# Shaping a minibinder to the surface of ClpA

The binder covered a patch of ClpA, the ATP-binding subunit of the ATP-dependent Clp protease from Nonomuraea, where the start of the target chain lay beside two helices and a histidine-bearing loop. Phenylalanines, leucines and a valine made much of this surface oily, with arginines and glutamines around them. Every structure and binding effect described here was computed, and none was measured.

Target sequence: MFERFTDRARRVLVLSQEEARALDHHHIGTEHLLLGLVREGEAVAAKALEGFGIGLEGARRQVVELAGRGETAAQGHLPFTARASRALQLAGQESQDRGLDYIGTEHLLLGLVREGTGTGVQALGKLGADLGAVTRAVDELVGKYRAPRA

Starting minibinder, 72 residues: MSYEEFYSSLDFDEWVLYNILSIFFNGGKPILGENGEEKEIDEESLPEEYREIYRRILRKYREWFREYRRRQ

Predicted complex (target, then binder):
Amino acid sequence: MFERFTDRARRVLVLSQEEARALDHHHIGTEHLLLGLVREGEAVAAKALEGFGIGLEGARRQVVELAGRGETAAQGHLPFTARASRALQLAGQESQDRGLDYIGTEHLLLGLVREGTGTGVQALGKLGADLGAVTRAVDELVGKYRAPRA
Amino acid sequence: MSYEEFYSSLDFDEWVLYNILSIFFNGGKPILGENGEEKEIDEESLPEEYREIYRRILRKYREWFREYRRRQ
């Protein structure tokens, strides 16, 4: 079954391209997915990241420190790297593992974490986010919004 | 007239769906190839809101490919 990306998850993909282009990068990597998640600002992933004190300017600086800036402006739409594509595939798996028929920003964040090797995860680590704690923060936020309090 | 021009002609909704379909149906490889190859996707398997977007992508691709062939 093909899961539907939520509106905010789709917006994260668009914002990821904008962040890559702003750095004169010619591909969308996991580091740009991270920036898109932070920049989106309002859905579950952004709330989880906010809980670790991760803001857009700090994340941008960390990405530049790890990946640098490009030398030439990129033209047109950018392709995703293999690691970013794998993170998106794993986001689908995270949704499916939870029995859901949609892929939200929380699943994008979990897929990025689960991929485990790209510059986005390295940036998260440098910003002080323990990867197990990210997963727990997502699950707590989702539980808070969807389950009645006992 | 290049393949990259086709890809860059996609609006944001089309670009997002194109990449999602490539990632989930074709292992990250493009569903629409530089040499006229198309990955078969059953439209009925897609959420209804995606079907018209998918058809627009196919129209743009096929128009691009027809023009590309004319110039070869």
């Amino acid at each position: 079954m093909f899961e539907r990306f939520t509106d905010r998850a789709r917006r994260v993909l668009v914002l990821s391209q904008e962040e890559a282009r702003a750095l004169d990068h010619h591909h969308i990597g996991t580091e740009h997915l991270l920036l898109g998640l932070v920049r989106e600002g309002e859905a579950v992933a952004a709330k989880a990241l906010e809980g670790f004190g991760i803001g857009l300017e700090g994340a941008r600086r960390q990405v530049v420190e790890l990946a640098g800036r490009g030398e030439t402006a990129a033209q047109g739409h950018l392709p995703f790297t293999a690691r970013a594509s794998r993170a998106l595939q794993l986001a689908g798996q995270e949704s499916q593992d939870r029995g859901l028929d949609y892929i939200g920003t929380e699943h994008l964040l979990l897929g990025l974490v689960r991929e485990g090797t790209g510059t986005g995860v390295q940036a998260l680590g440098k910003l002080g986010a323990d990867l197990g704690a990210v997963t727990r923060a997502v699950d707590e936020l989702v539980g808070k919004y969807r389950a009645p309090r006992a | 007239m290049s393949y990259e021009e086709f890809y860059s002609s996609l609006d944001f909704d089309e670009w997002v769906l194109y990449n999602i379909l490539s990632i989930f149906f074709n292992g990250g490889k493009p569903i629409l190839g530089e040499n006229g190859e198309e990955k078969e996707i059953d439209e009925e398997s897609l959420p209804e809101e995606y079907r018209e977007i998918y058809r627009r992508i196919l129209r743009k691709y096929r128009e691009w490919f027809r023009e590309y062939r004319r110039r070869q």

The binder's first helix lay along the target loop containing His77, its second crossed the hydrophobic patch, and its third approached the target's Phe2 and Arg4. Each trial altered the running best, which at first was the starting design.

## The second helix and its neighbors

Trial 1 put tyrosine in place of both Val16 and Gly28. With these changes included, the binder was predicted to underperform the running best by a wide margin. Tyr16 kept valine's contact with the target's Arg10 and added Phe5, while Tyr28, in a loop, lay against the target's Ser85 and Gln89. However, the binder's Trp15 lost the target's Leu13 and Val14. The added bulk may have unseated the helix despite the new contacts.

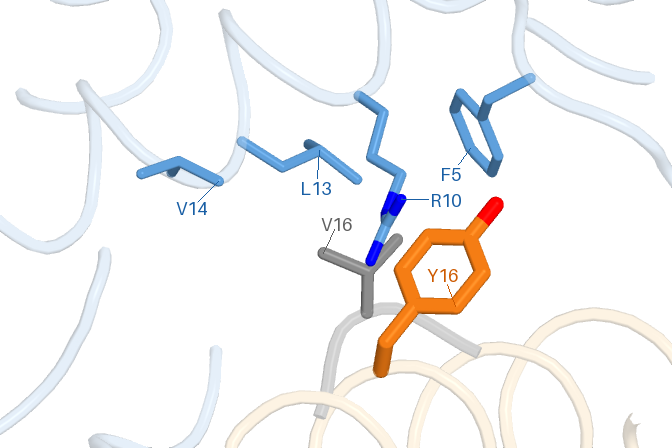
Tyrosine in place of Val16 near the target's Phe5, Arg10, Leu13 and Val14, with the old side chain gray, the new one orange and target residues blue. Throughout, dashed lines are the polar contacts of just the one model drawn; the discussion ignores those that don't recur across predictions.

In trial 2, glutamate in place of Ser8, with phenylalanine in place of Ile20, appeared strongly detrimental to predicted binding. Ser8 had hydrogen-bonded to the backbone of the target's His77, and Ile20 had nestled among its Phe2, Phe5 and Leu13. The variant could not be placed reliably on the target. A ring might have crowded that hollow, though the glutamate could also have been responsible.

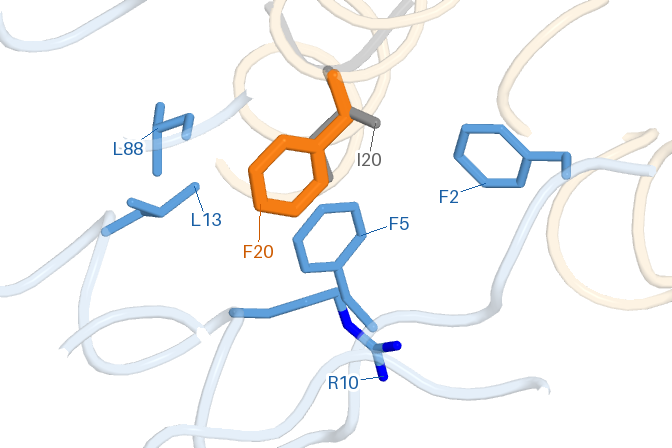
Phenylalanine in place of Ile20, with the target's Phe2, Phe5, Arg10, Leu13 and Leu88.

The trial 3 variant, with valine in place of Ile20 and leucine in place of Ile23, was expected to bind far less tightly than the running best. Ile23 had rested on the target's Ser85, Leu88 and Gln89, and the new pair left the binding position uncertain. Valine is a carbon shorter than isoleucine and leucine branches differently, so exact shape seemed to matter at one or both sites.

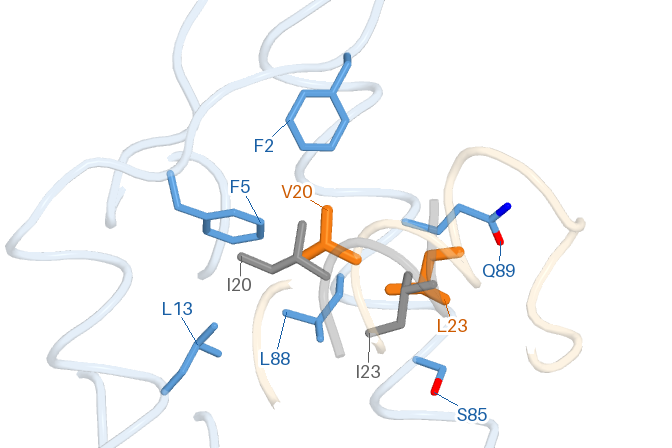
Valine in place of Ile20 and leucine in place of Ile23, with the target's Phe2, Phe5, Leu13, Ser85, Leu88 and Gln89.

For trial 4, aspartate in place of Leu21 and leucine in place of Phe25, the computed verdict was a severely impaired binder. Both original side chains had touched the target's Phe2, and no dependable complex emerged without them. Burying a charge against an aromatic ring is costly, which made aspartate the likelier cause.

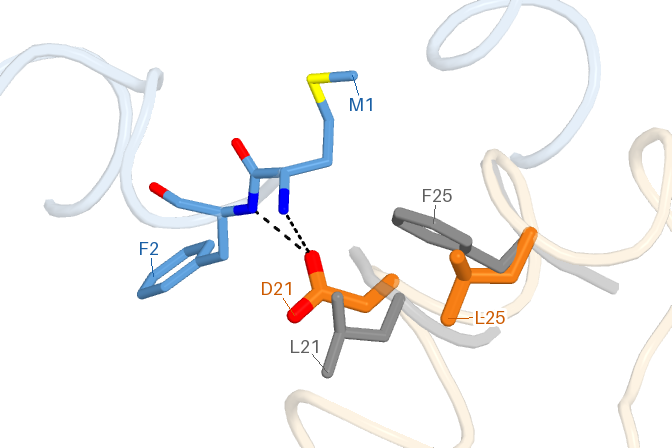
Aspartate in place of Leu21 and leucine in place of Phe25, beside the target's Met1 and Phe2.

With alanine in place of Ile20 and glycine in place of Phe24, the trial 5 binder was predicted to fall far behind the running best. Phe24 had reached across the target's Phe2, Phe5, Gln89, Gly92 and Ile103. No convincing arrangement remained, plausibly because the changes hollowed out the hydrophobic center and glycine tends to loosen a helix.

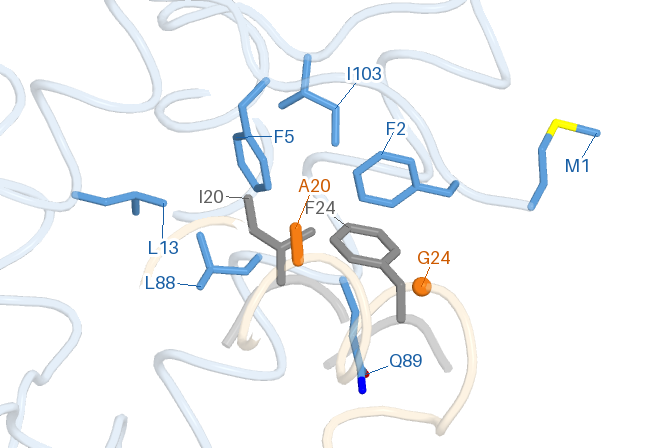
Alanine in place of Ile20 and glycine in place of Phe24, with the target's Met1, Phe2, Phe5, Leu13, Leu88, Gln89 and Ile103.

In trial 6, tyrosine in place of Leu10 and tryptophan in place of Phe25 looked very harmful to modelled binding. Leu10, in the loop before the second helix, had bonded to the target's His77 through its own backbone, and Phe25 had met the target's Phe2. Either larger ring might have been hard to accommodate, but the complex was too uncertain to show which.

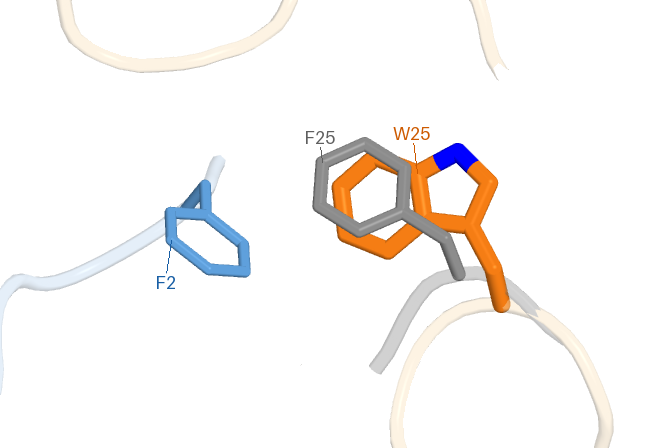
Tryptophan in place of Phe25, next to the target's Phe2.

## The histidine loop and the edges of the patch

The trial 7 variant, with asparagine in place of Ser8, was expected to bind more tightly than the running best, and it took over that role. Like serine, Asn8 lay against the target's Gly76 and hydrogen-bonded to the His77 backbone. The unchanged contacts did not explain the gain, although a short amide is well suited to pairing with exposed backbone.

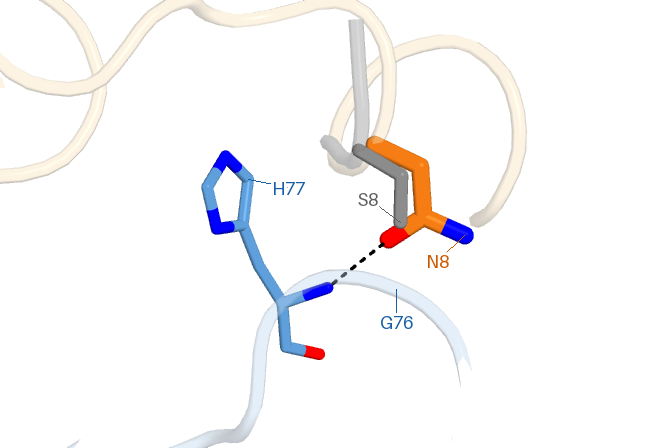
Asparagine in place of Ser8, by the target's Gly76 and His77.

Trial 8 combined histidine in place of Tyr7 with tryptophan in place of Tyr50, and the predicted verdict was a much weaker binder. Tyr7 had leaned on the target's His77 and bonded to its Leu78 backbone. Tyr50, in the third helix, had done likewise with the target's Phe2 and Phe5 backbone. With both ends of the interface altered, no trustworthy placement was found, and neither change could be singled out.

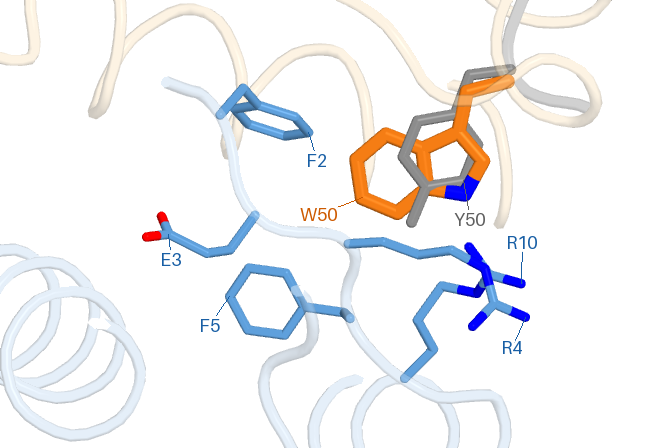
Tryptophan in place of Tyr50, with the target's Phe2, Glu3, Arg4, Phe5 and Arg10.

In trial 9, with glutamine in place of Glu4 and leucine in place of Phe25, the binder was predicted to outbind the running best, and both changes were kept. Glu4 had made no lasting contact, whereas Gln4 bonded to the target's His77 backbone. Glutamine can donate a hydrogen bond, which charged glutamate cannot. Leu25 preserved the contact with the target's Phe2. The credit could not be divided, but leucine's acceptance here added to the suspicion on aspartate in trial 4.

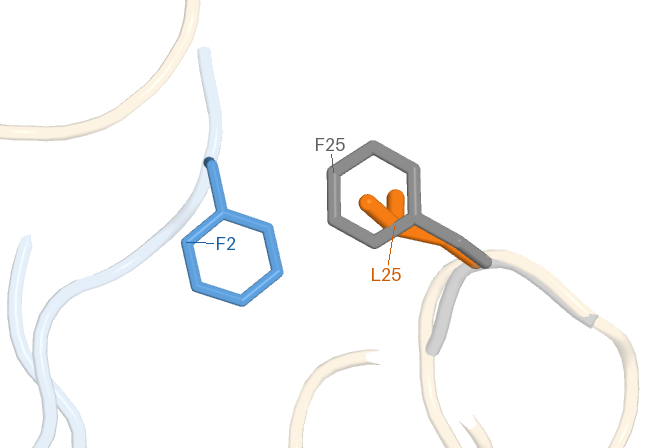
Leucine in place of Phe25, against the target's Phe2.

In trial 10, phenylalanine in place of Leu25 and valine in place of Gly28 appeared detrimental to computed binding. The restored ring did not maintain leucine's contact with the target's Phe2, and valine made no persistent contact where glycine had grazed the target's Gln89. Glycine allows backbone angles that valine resists, so loop strain may have contributed.

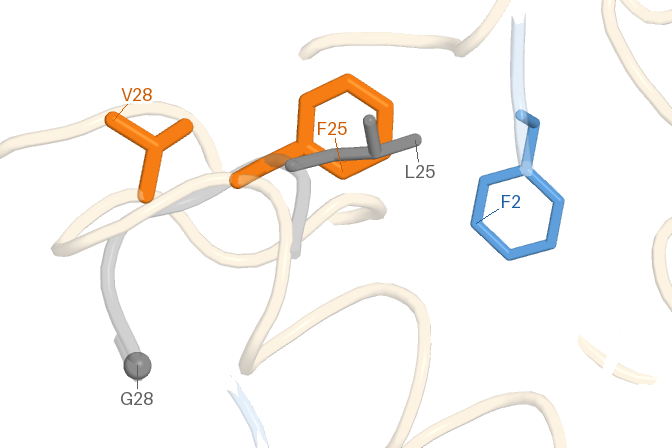
Phenylalanine in place of Leu25 and valine in place of Gly28, with the target's Phe2.

The trial 11 variant, with leucine in place of Asn8 and valine in place of Asn19, was expected to bind much less tightly than the running best. Val19 still met the target's Phe80 and Leu8 its Gly76, but leucine's side chain could not hydrogen-bond to His77. The binder's Gln4 also lost its bond to His77, and Tyr7 came away from the target's Leu78, suggesting that the first helix's hold had loosened.

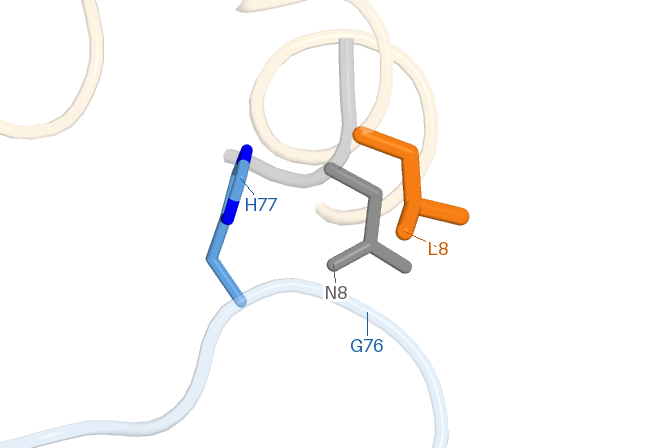
Leucine in place of Asn8, by the target's Gly76 and His77.

For trial 12, tyrosine in place of Asn8, the modelled verdict was an impaired binder. Tyr8 touched the target's Gln75 and Gly76, but bonded to the backbone of Gln75 instead of His77. The binder's Gln4 again lost its bond, and Tyr7 no longer rested on the target's Leu78. This single change suggested that a long side chain here upset the neighboring contacts, even while making a hydrogen bond of its own.

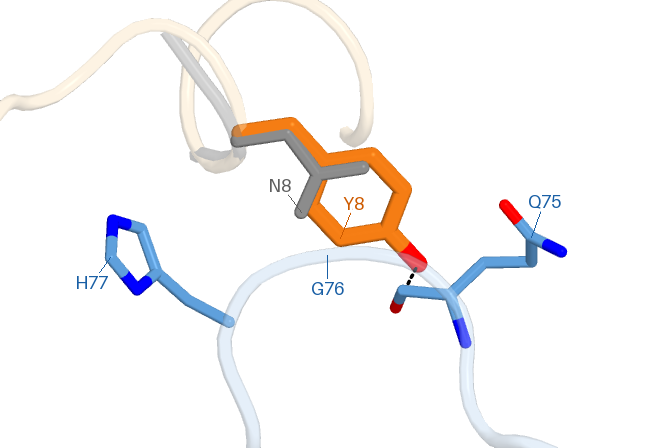
Tyrosine in place of Asn8, with the target's Gln75, Gly76 and His77.

## The helical face over Phe80 and Val14 of the target

With proline in place of Asn19 and alanine in place of Glu49, the trial 13 binder was predicted to trail the running best badly. Alanine removed the salt bridge to the target's Arg4. Pro19 still touched the target's Phe80, but the binder's Trp15 lost that residue, Phe12 lost His77, and Tyr7 stopped resting on Leu78. Proline cannot donate a backbone hydrogen bond, so a distorted helix may have compounded the missing charge pair.

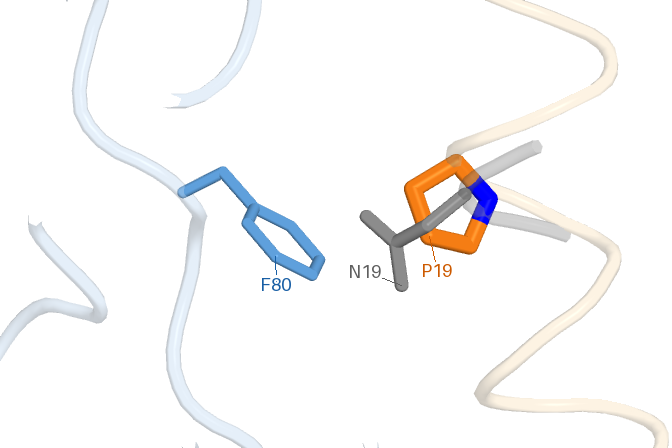
Proline in place of Asn19, beside the target's Phe80.

In trial 14, aspartate in place of Phe12 and methionine in place of Phe24 appeared beneficial to predicted binding, and the pair was carried forward. Asp12 kept the target's Val14 but gave up His77. Met24 kept the target's Phe2 and Gln89 while giving up Phe5, Leu88, Gly92 and Ile103, and the binder's Ile23 gained the target's Phe80. The shrunken contacts did not readily explain the improvement. Flexible methionine may have let the helix settle, or aspartate may have stabilized its first turn, where negative charge is often favorable.

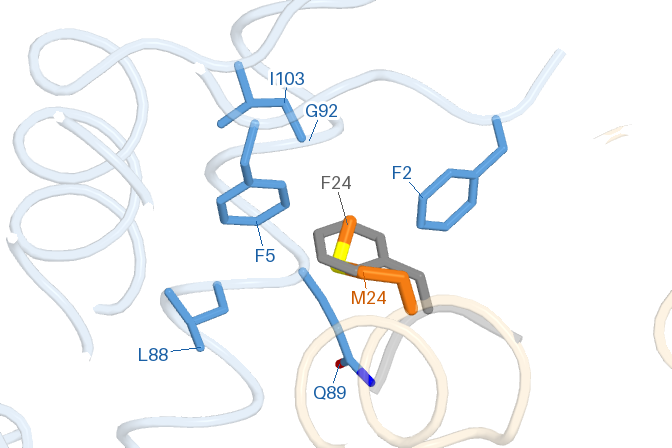
Methionine in place of Phe24, with the target's Phe2, Phe5, Leu88, Gln89, Gly92 and Ile103.

The trial 15 variant, with leucine in place of Asn19, was expected to bind less tightly than the running best. Leucine met the target's Phe80 as asparagine had, and the binder's Ile20 gained the target's Arg10, but Tyr7 lost both its packing and its hydrogen bond at the target's Leu78. Valine and proline at position 19 had also coincided with Tyr7 slipping, hinting that asparagine helped keep the binder aligned with that loop.

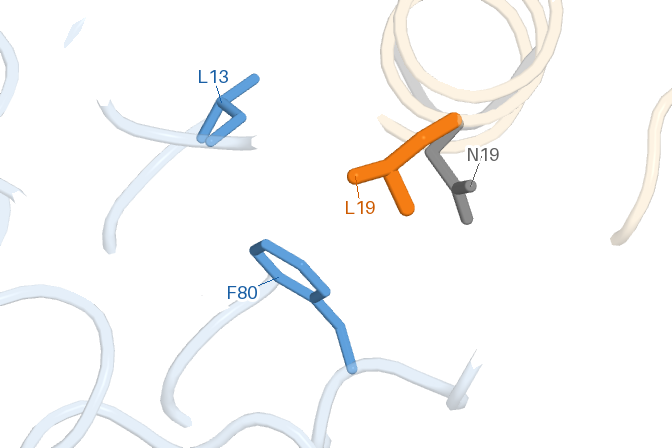
Leucine in place of Asn19, with the target's Leu13 and Phe80.

For trial 16, glutamate in place of Asp12 and isoleucine in place of Val16, the computed verdict was an equivalent binder, so the running best stood. Glu12 still touched the target's Val14. Ile16 kept the target's Arg10 and traded Leu13 for Val14, which the binder's Trp15 also reached. Each change added a carbon without altering the chemistry, and this stretch seemed to have room for that.

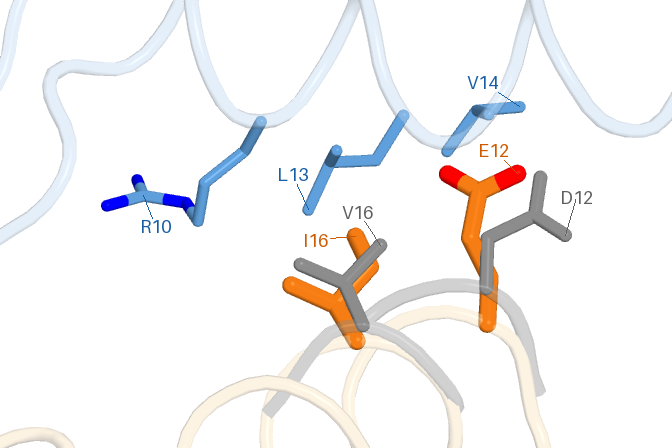
Glutamate in place of Asp12 and isoleucine in place of Val16, with the target's Arg10, Leu13 and Val14.

## The glycine loop and the third helix

With tyrosine in place of Gly27 and valine in place of Gly28, the trial 17 binder was predicted to underperform the running best substantially. The glycines had only brushed the target's Gln89, and neither replacement found a stable partner. The binder's Ile20 lost the target's Leu13, and Met24 lost its Phe2. A stiffer turn may have disturbed the helix leading into it.

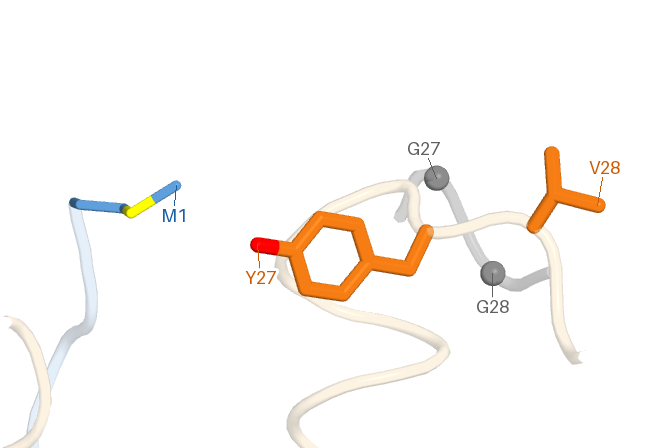
Tyrosine in place of Gly27 and valine in place of Gly28, with the target's Met1 and the old binder superimposed on the new pose.

In trial 18, glutamine in place of Tyr50 appeared inconsequential for predicted binding and was not kept. Tyrosine had lain against the target's Phe2 and Arg10 and bonded to its Phe5 backbone. Glutamine only skimmed the first two, and the binder's Glu49 stopped packing against the target's Arg4. These contacts seemed to contribute less than their appearance suggested.

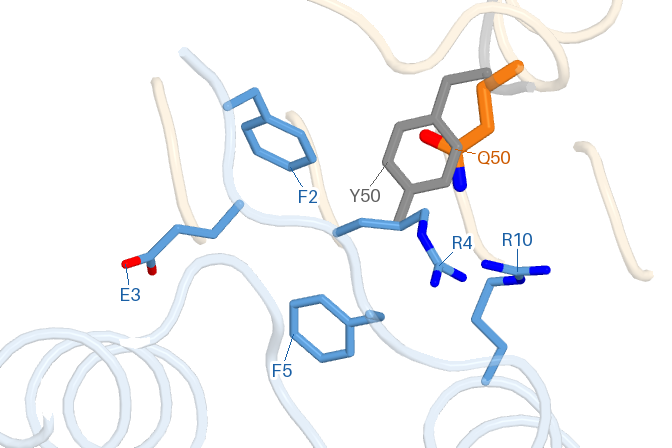
Glutamine in place of Tyr50, with the target's Phe2, Glu3, Arg4, Phe5 and Arg10.

## The whole interface

The best design came from trial 14 and carried Gln4, Asn8, Asp12, Met24 and Leu25. It was predicted to bind far better than the starting design, with a confidently modelled interface.

Final sequence: MSYQEFYNSLDDDEWVLYNILSIMLNGGKPILGENGEEKEIDEESLPEEYREIYRRILRKYREWFREYRRRQ

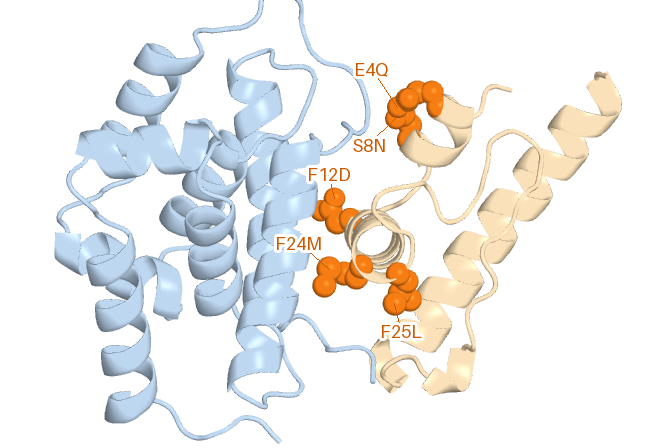
The whole final complex, with the target pale blue, the binder pale orange and the side chains that differ from the start as orange spheres.

The predictions favored a closely fitted hydrophobic center. The binder's Ile20, Leu21, Met24 and Leu25 gathered around the target's Phe2, while Ile23 covered its Phe80, Leu88 and Gln89. Trp15, never varied, spanned the target's Leu13, Gln17, Ile28, His77 and Phe80. Every variant that replaced Ile20 fared far worse, though always with a second change.

Along the target's His77 and Leu78, the predictions favored hydrogen bonds to the backbone from Gln4, Tyr7 and Asn8, with asparagine the best residue tried at position 8. They also favored asparagine at 19 and were consistent with keeping Glu49 opposite the target's Arg4. Position 12 accepted either acidic residue, 16 accepted valine or isoleucine, and 50 tolerated glutamine.

The predictions argued against bulk at position 8 and leucine at 19. Less certainly, since these changes came in pairs, they also disfavored charge at 21, proline or glycine within the second helix, large rings at 16 or 25, and replacing the glycines at 27 and 28. Overall, they favored side chains that fitted without dislodging their neighbors over those that simply touched more of the target.